Engineer: The target is a GrpB family protein from Sorangium, or possibly one domain of it: MSRLSRTSADIDEPIRVVEYDPRWPIWYTADAGELSNALGARIREVQHFGSTSVPGMAAKPIIDILVSPLEWPLAAHDRRALEALGYQYLGEAGVVGREYFRRRGAHDTNLAVVEWGTSLWHDNLLLRDFLRAHEDAAAEYARSKEEAWQSGASTLLTYSERKGHAVTALLIAAKRWQTKQSSGRGDPV

The starting design is a 66-residue minibinder: MSEKEFLKKRLDEAAKKIAEKYGVPLESLKDGLYEILVKFAKSEEELDKFIKKIEEAIKEIAEKRK

This is the structural model for those sequences.
Amino acid sequence: MSRLSRTSADIDEPIRVVEYDPRWPIWYTADAGELSNALGARIREVQHFGSTSVPGMAAKPIIDILVSPLEWPLAAHDRRALEALGYQYLGEAGVVGREYFRRRGAHDTNLAVVEWGTSLWHDNLLLRDFLRAHEDAAAEYARSKEEAWQSGASTLLTYSERKGHAVTALLIAAKRWQTKQSSGRGDPV
Amino acid sequence: MSEKEFLKKRLDEAAKKIAEKYGVPLESLKDGLYEILVKFAKSEEELDKFIKKIEEAIKEIAEKRK
């Protein structure tokens, strides 16, 4: 049997949760610009996601970028271009259908490269949009992350495991919200 | 004008001035972000703190491009 190419221990790192920093969207914009310059038309779309994309939300100070290349899977040339920008390739890193990268430097960034139109693409952005639109849900999620941090979650992987139940519940709520908007309560048809 | 509309207008004006001061594209600042930030700035004082941090980040970006 082949060994796993990457394990949880191989990618684990210390974390902390900090108050919202208005530099996060600026750092996203700069990082996204670098990606667009390097890959050009081979990127279909780039989006800010995760907790740093929700204004006012306490989060790990790591910019999460969702990237959809024009063609799937990501070409070896494009992976090398991302590595030349300083992104470390981590494989799927526990999420099937994702090519995951991290860059650690003056500010920290994760890239999730996923196929356009998959649930990985849509659900991450739906969750972001839901939290942006629902201050009470965003506040409750921020509190649950603070509780996970304070209960002794001291690494990225331990913190992610403890918050995962909250993320699942939020995604269910976000999908119900999306269905209400699609069924015409908020949109004229 | 509502308080949120006032804060949004003030943020938008600050972003225009900052973009001009440091020679960066205004669109990198107006990618829908300011409306979201105004939603969570609960006072003029909190907005001023946001504006100062935004200017710091833009200054760093502009200096790296030189």

Analyst: All the structures and binding outcomes here are computer predictions, not measurements.

Engineer: Would a binder mutant with S28E and I61A be preferred over the starting design?

Analyst: No, the starting design is predicted to bind better. The mutations add a negative charge to the binder's second helix and trim a hydrophobic side chain in its fourth. Neither design can be placed reliably on the target, so contacts cannot explain the difference.

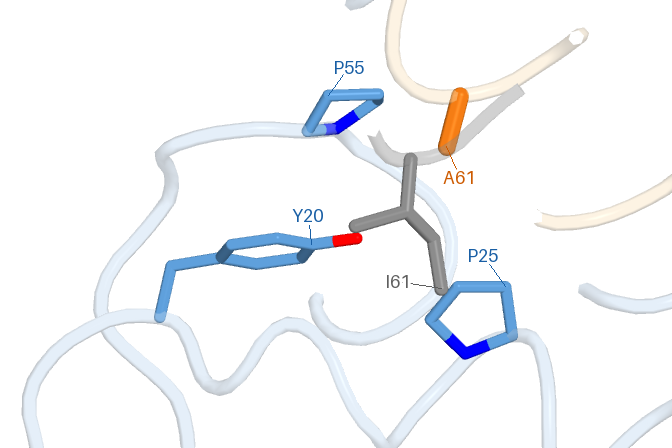
I61A near target Y20, P25 and P55, with the old binder overlaid on the new pose, the old side chain gray, the new one orange and target residues blue. These views use one predicted model apiece and draw its polar contacts as dashes; the discussion ignores those that don't recur across predictions.

Engineer: Is S28H with K53D an upgrade or a downgrade?

Analyst: A predicted downgrade. Histidine puts a ring at binder position 28, and aspartate reverses the charge at 53, in the fourth helix. The binding pose remains uncertain, so I cannot tie the loss to either.

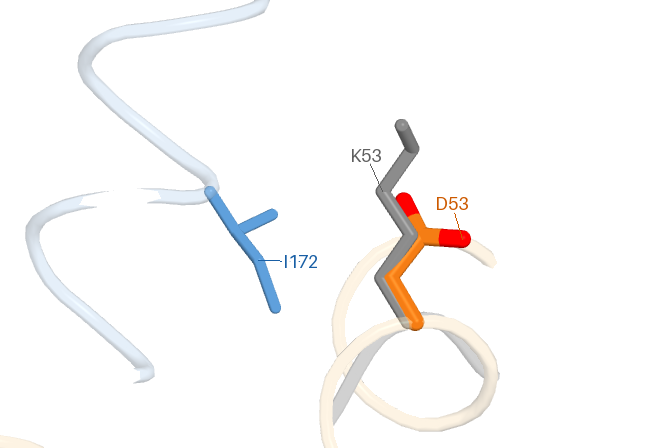
K53D near target I172, with the old binder overlaid on the new pose.

Engineer: Do L33Y and K64D undermine binding?

Analyst: No, the mutant keeps pace in the predictions. Y33, in a binder loop, rests against target I26, a reasonable hydrophobic partner for an aromatic ring. D64, late in the fourth helix, finds no lasting partner. With no overall gain, the starting sequence remains the working design.

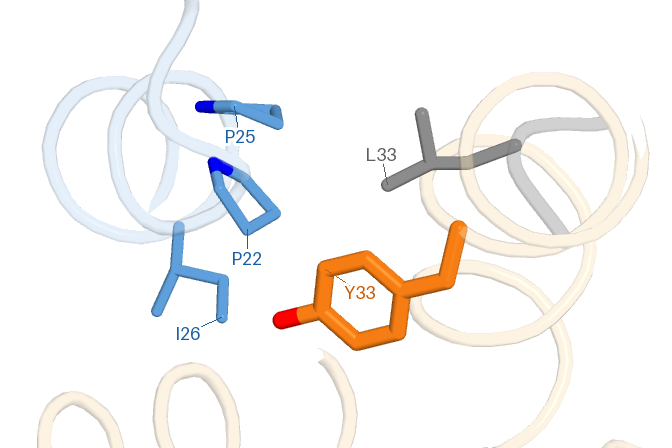
L33Y with target P22, P25 and I26, the old binder overlaid on the new pose.

Engineer: Would you expect L33V with A57E to destabilise the complex?

Analyst: Yes, it is predicted to be less stable. Valine shortens the loop side chain, while glutamate replaces a methyl group in the fourth helix with a longer, charged one. No dependable pose emerges to show which matters.

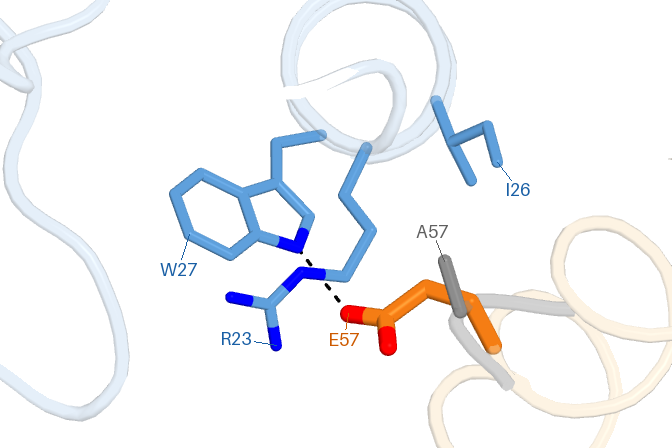
A57E with target R23, I26 and W27.

Engineer: What's the binding outcome of F40Y with K53A?

Analyst: A predicted reduction. The ring at 40, in the binder's third helix, gains a hydroxyl, and position 53 loses its long, positive side chain. The placement is too uncertain to suggest a cause.

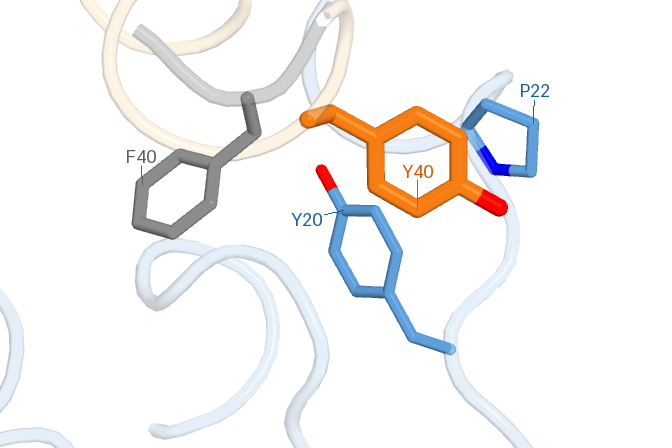
F40Y with target Y20 and P22, the old binder overlaid on the new pose.

Engineer: Would L37M with A57Q be preferred over the working design?

Analyst: No, the working design has the better predicted binding. Methionine is a more flexible hydrophobic residue for the third helix, and glutamine makes 57 larger and polar. Again, there are no trustworthy contacts to compare.

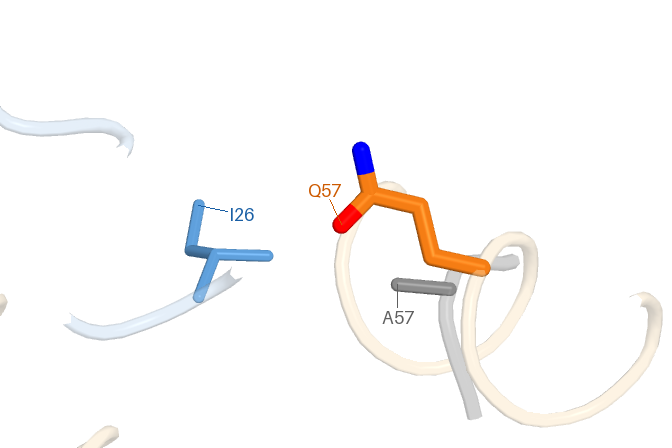
A57Q beside target I26, with the old binder overlaid on the new pose.

Engineer: Is K39A with A57N a step up or down?

Analyst: A step down, as modelled. The third helix loses a positive charge, and 57 takes an amide less suited to helices than alanine. The pose stays unresolved. Every polar replacement for A57 so far belongs to a losing mutant, though each comes with another mutation.

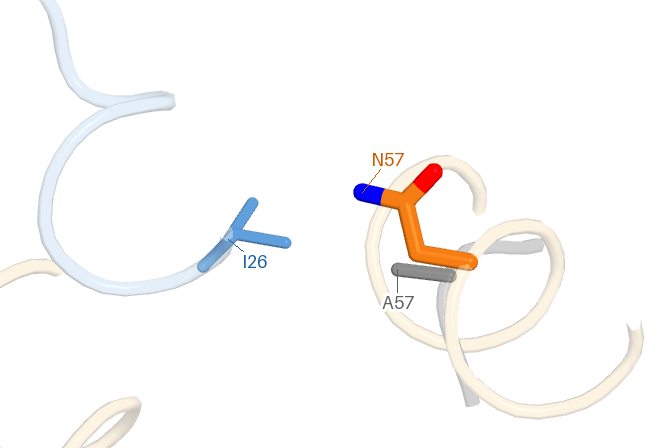
A57N beside target I26, with the old binder overlaid on the new pose.

Engineer: Do L33S and I36Q undermine the working design?

Analyst: No, they improve its predicted binding, and a credible pose appears. S33 in the loop sits against target P25, while Q36 in the third helix lies against target P55. Both replace hydrophobic side chains with polar ones, which may suit the interface edge by touching a proline ring while remaining hydrated. Their effects cannot be separated, and both go into the working design.

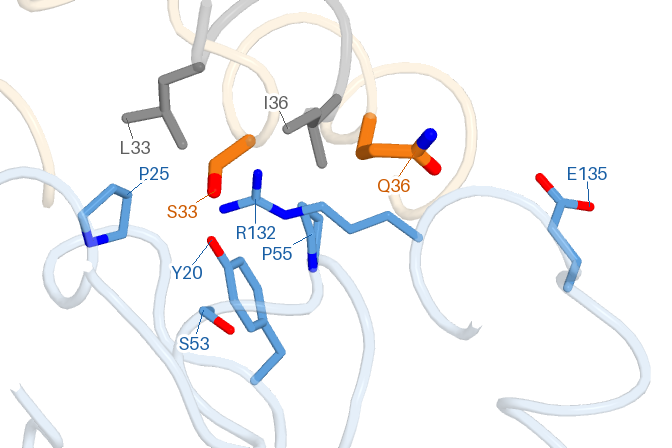
L33S and I36Q with target Y20, P25, S53, P55, R132 and E135.

Engineer: Would you expect S28I with S33D to destabilise the complex?

Analyst: No, the predictions point to a more stable complex. Binder S28 only grazes target T29, whereas isoleucine reaches I26, T29 and A30, a largely nonpolar stretch of target helix. D33 keeps the contact with target P25, meets and hydrogen-bonds to H48, and forms a salt bridge with R132. Hydrophobic packing and charge pairing could each contribute. This mutant becomes the working design.

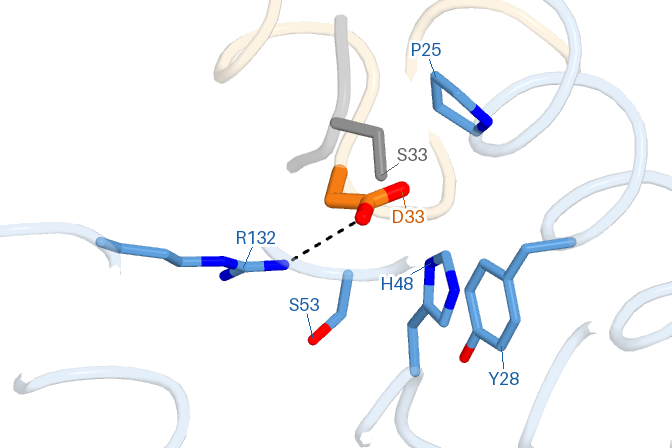
S33D with target P25, Y28, H48, S53 and R132, the old binder overlaid on the new pose.

Engineer: What happens to binding with G32I and K64E?

Analyst: A large predicted improvement, so both carry forward. Glycine in the binder loop makes no persistent contact, but I32 settles against target I26, plausibly burying more hydrophobic surface. K64E looks less helpful locally. It escapes the like charge of target R103, but turns a salt bridge with target E34 into a close approach of negative charges.

Elsewhere, binder D33 leaves target P25 and H48 for P55, and salt bridges form from binder K39 to target E135 and binder K53 to target D21. The gain may reflect this wider adjustment, and neither mutation can take sole credit.

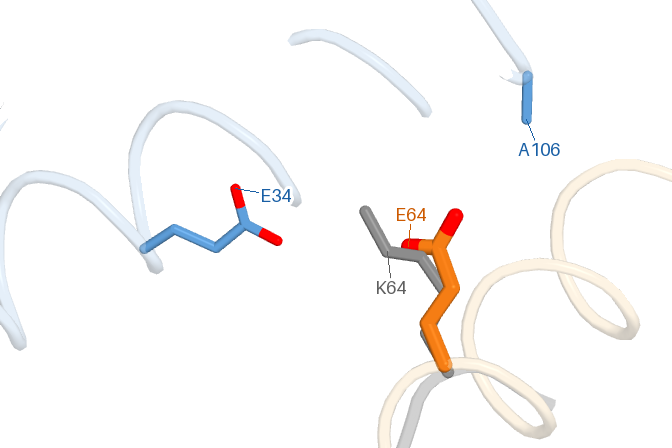
K64E with target E34 and A106.

Engineer: Would A57L with E64R be preferred over the working design?

Analyst: No, the working design is predicted to bind far better. Binder A57 fits against target R23 and I26, and leucine extends to W27 too. R64 removes the repulsion with target E34 but gains no stable partner. Binder K30 and D31 pick up contacts around target T29, yet K53 loses its salt bridge to target D21 and E60 its hydrogen bond to target W27. My inference is that leucine crowds a spot suited to a small residue, although R64 may share the blame.

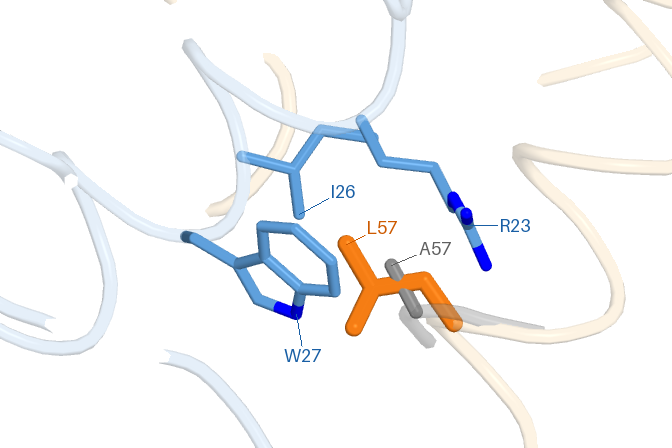
A57L with target R23, I26 and W27.

Engineer: Are K53W and I61L an upgrade or a downgrade?

Analyst: A steep predicted downgrade. Tryptophan still lies against target P22 and R23 and also touches D21, but cannot replace lysine's salt bridge to it. That pairing may be worth more than relief from R23's nearby positive charge. L61 meets target A30 just as isoleucine does. Binder K30 gains contact with target T29, while E60 again loses its hydrogen bond to W27.

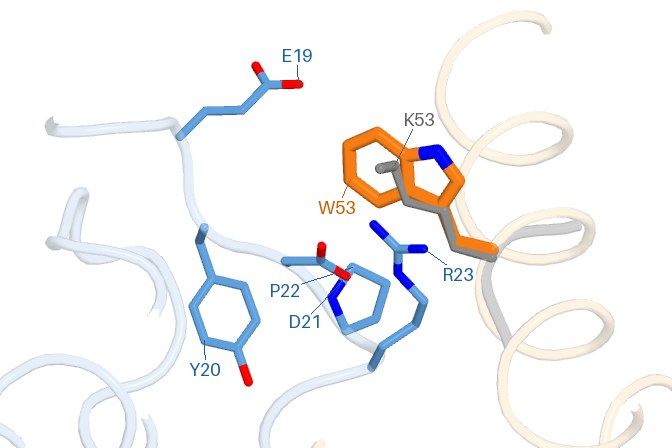
K53W with target E19, Y20, D21, P22 and R23.

Engineer: Do E56P and E60K undermine what the working design does well?

Analyst: Yes, severely in the predictions, and the mutant has no reliable pose. In the working design, binder E56 forms a salt bridge with target R23, and E60 accepts a hydrogen bond from target W27. Neither replacement offers that chemistry, and proline probably also distorts the fourth helix.

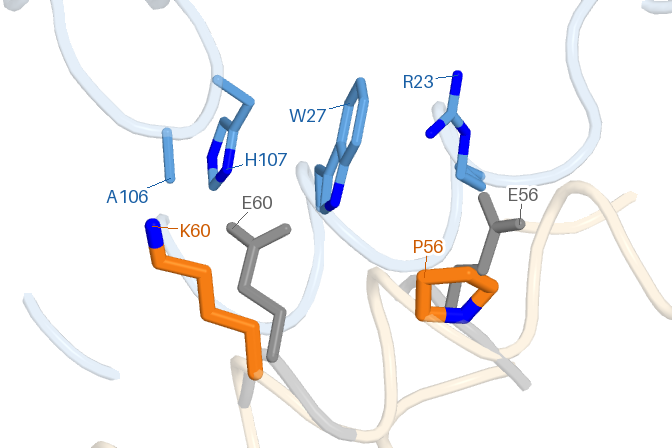
E56P and E60K with target R23, W27, A106 and H107, the mutant overlaid on the earlier design's pose.

Engineer: Would you expect D33K with F50V to destabilise the complex?

Analyst: Yes, the predicted loss of stability is large. Binder D33 rests on target P55, whereas lysine holds no consistent contact. V50, in the fourth helix, still touches target P22, but presumably covers it less well than phenylalanine's ring. The salt bridge from binder K53 to target D21 also disappears. Either mutation could be responsible.

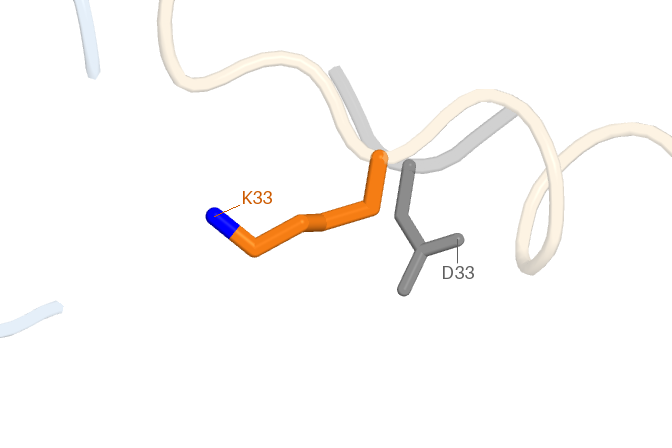
D33K, with the old binder overlaid on the new pose and no target residue close enough to draw.

Engineer: What's the binding outcome of I28N with F40Y?

Analyst: A sharp predicted reduction. Binder I28 packs against target T29 and A30, but polar asparagine only skims them and N37. Y40 keeps phenylalanine's contact with target G56 and adds P55. The binder shifts, gaining contacts that include a salt bridge from its E60 to target R23, but losing the K39 and K53 salt bridges and D33's contact with P55. Weaker packing at 28 is a plausible cause, though this is also the second losing mutant with F40Y.

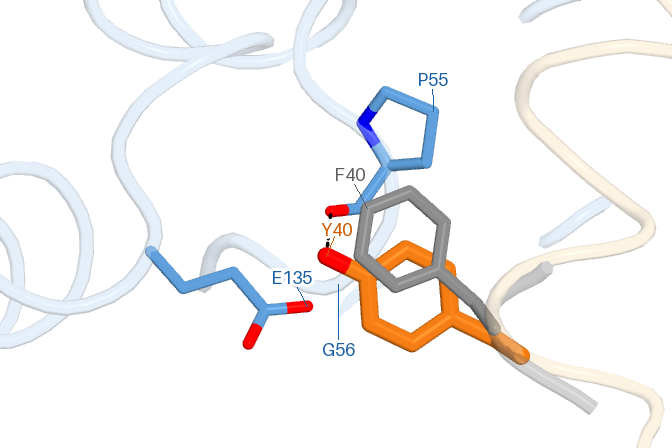
F40Y with target P55, G56 and E135, the old binder overlaid on the new pose.

Engineer: Would I28Y with I32F be preferred over the working design?

Analyst: No, its predicted binding is much poorer. Y28 still meets target T29 and A30, and F32 touches P25 as well as I26. Binder F40 gains target Y20, while binder I54 loses target P22. These contacts hardly explain so large a drop, though bulky rings may fit this helix less snugly than isoleucines.

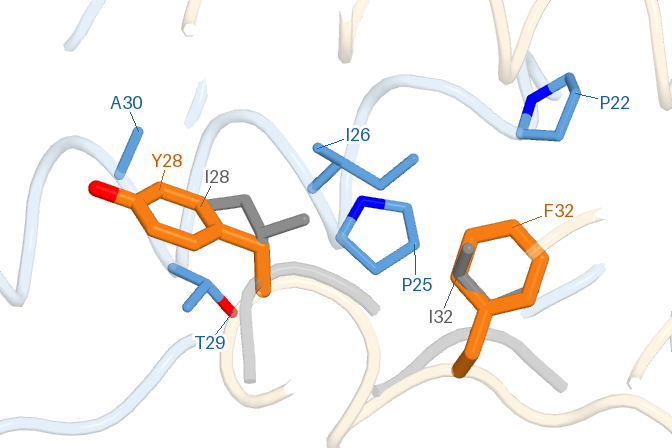
I28Y and I32F with target P22, P25, I26, T29 and A30.

Engineer: Is D31N with Q36S an upgrade or a downgrade?

Analyst: Neither; the predictions make it a sideways move. In the binder loop, D31 just brushes target P25, Y28 and T29, while asparagine hydrogen-bonds to T29. Binder K30 also reaches T29, but the shorter S36 loses most of glutamine's contact with target P55. The changes may offset each other or simply matter little. The working design stays.

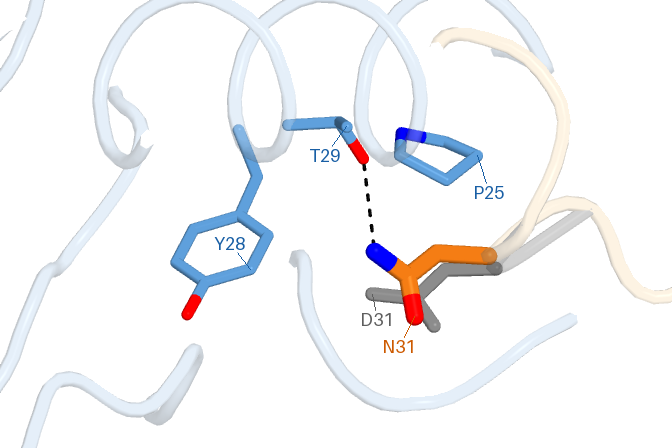
D31N with target P25, Y28 and T29.

Engineer: Which design comes out best overall?

Analyst: The one carrying S28I, G32I, L33D, I36Q and K64E. It has a confidently modelled interface and is predicted to bind far better than the start: MSEKEFLKKRLDEAAKKIAEKYGVPLEILKDIDYEQLVKFAKSEEELDKFIKKIEEAIKEIAEERK

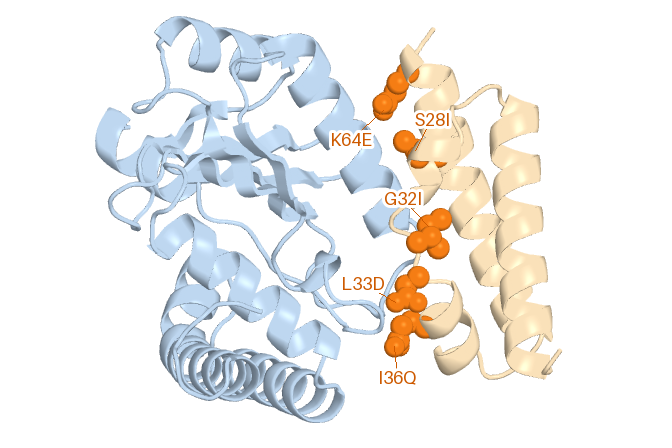
The whole final complex, with the target pale blue, the binder pale orange and side chains that differ from the start as orange spheres.

Engineer: What does this target want from a binder?

Analyst: The predictions favor close hydrophobic packing with polar partners around it, though paired mutations leave individual contributions uncertain. On the target helix, binder I28 covers T29 and A30, I61 meets A30, and I32, I54 and a small A57 gather around I26. On the target loops, binder L37, F50 and I54 surround P22, F40 lies against G56, and polar D33 and Q36 rest on P55.

They also favor positive binder side chains at 39 and 53, for target E135 and D21, and acidic ones at 56 and 60, for target R23 and W27. Positions 31 and 36 tolerate the polar swaps tried together, and E64 is retained despite its awkward charge beside target E34.

The predictions argue against aromatic bulk at 28 and 32 together, polar residues at 28, tyrosine at 40, anything larger at 57, proline in the fourth helix, and charge reversals at 33, 53 or 60. Extra contacts do not look worth having when they cost the established salt bridges and hydrogen bond.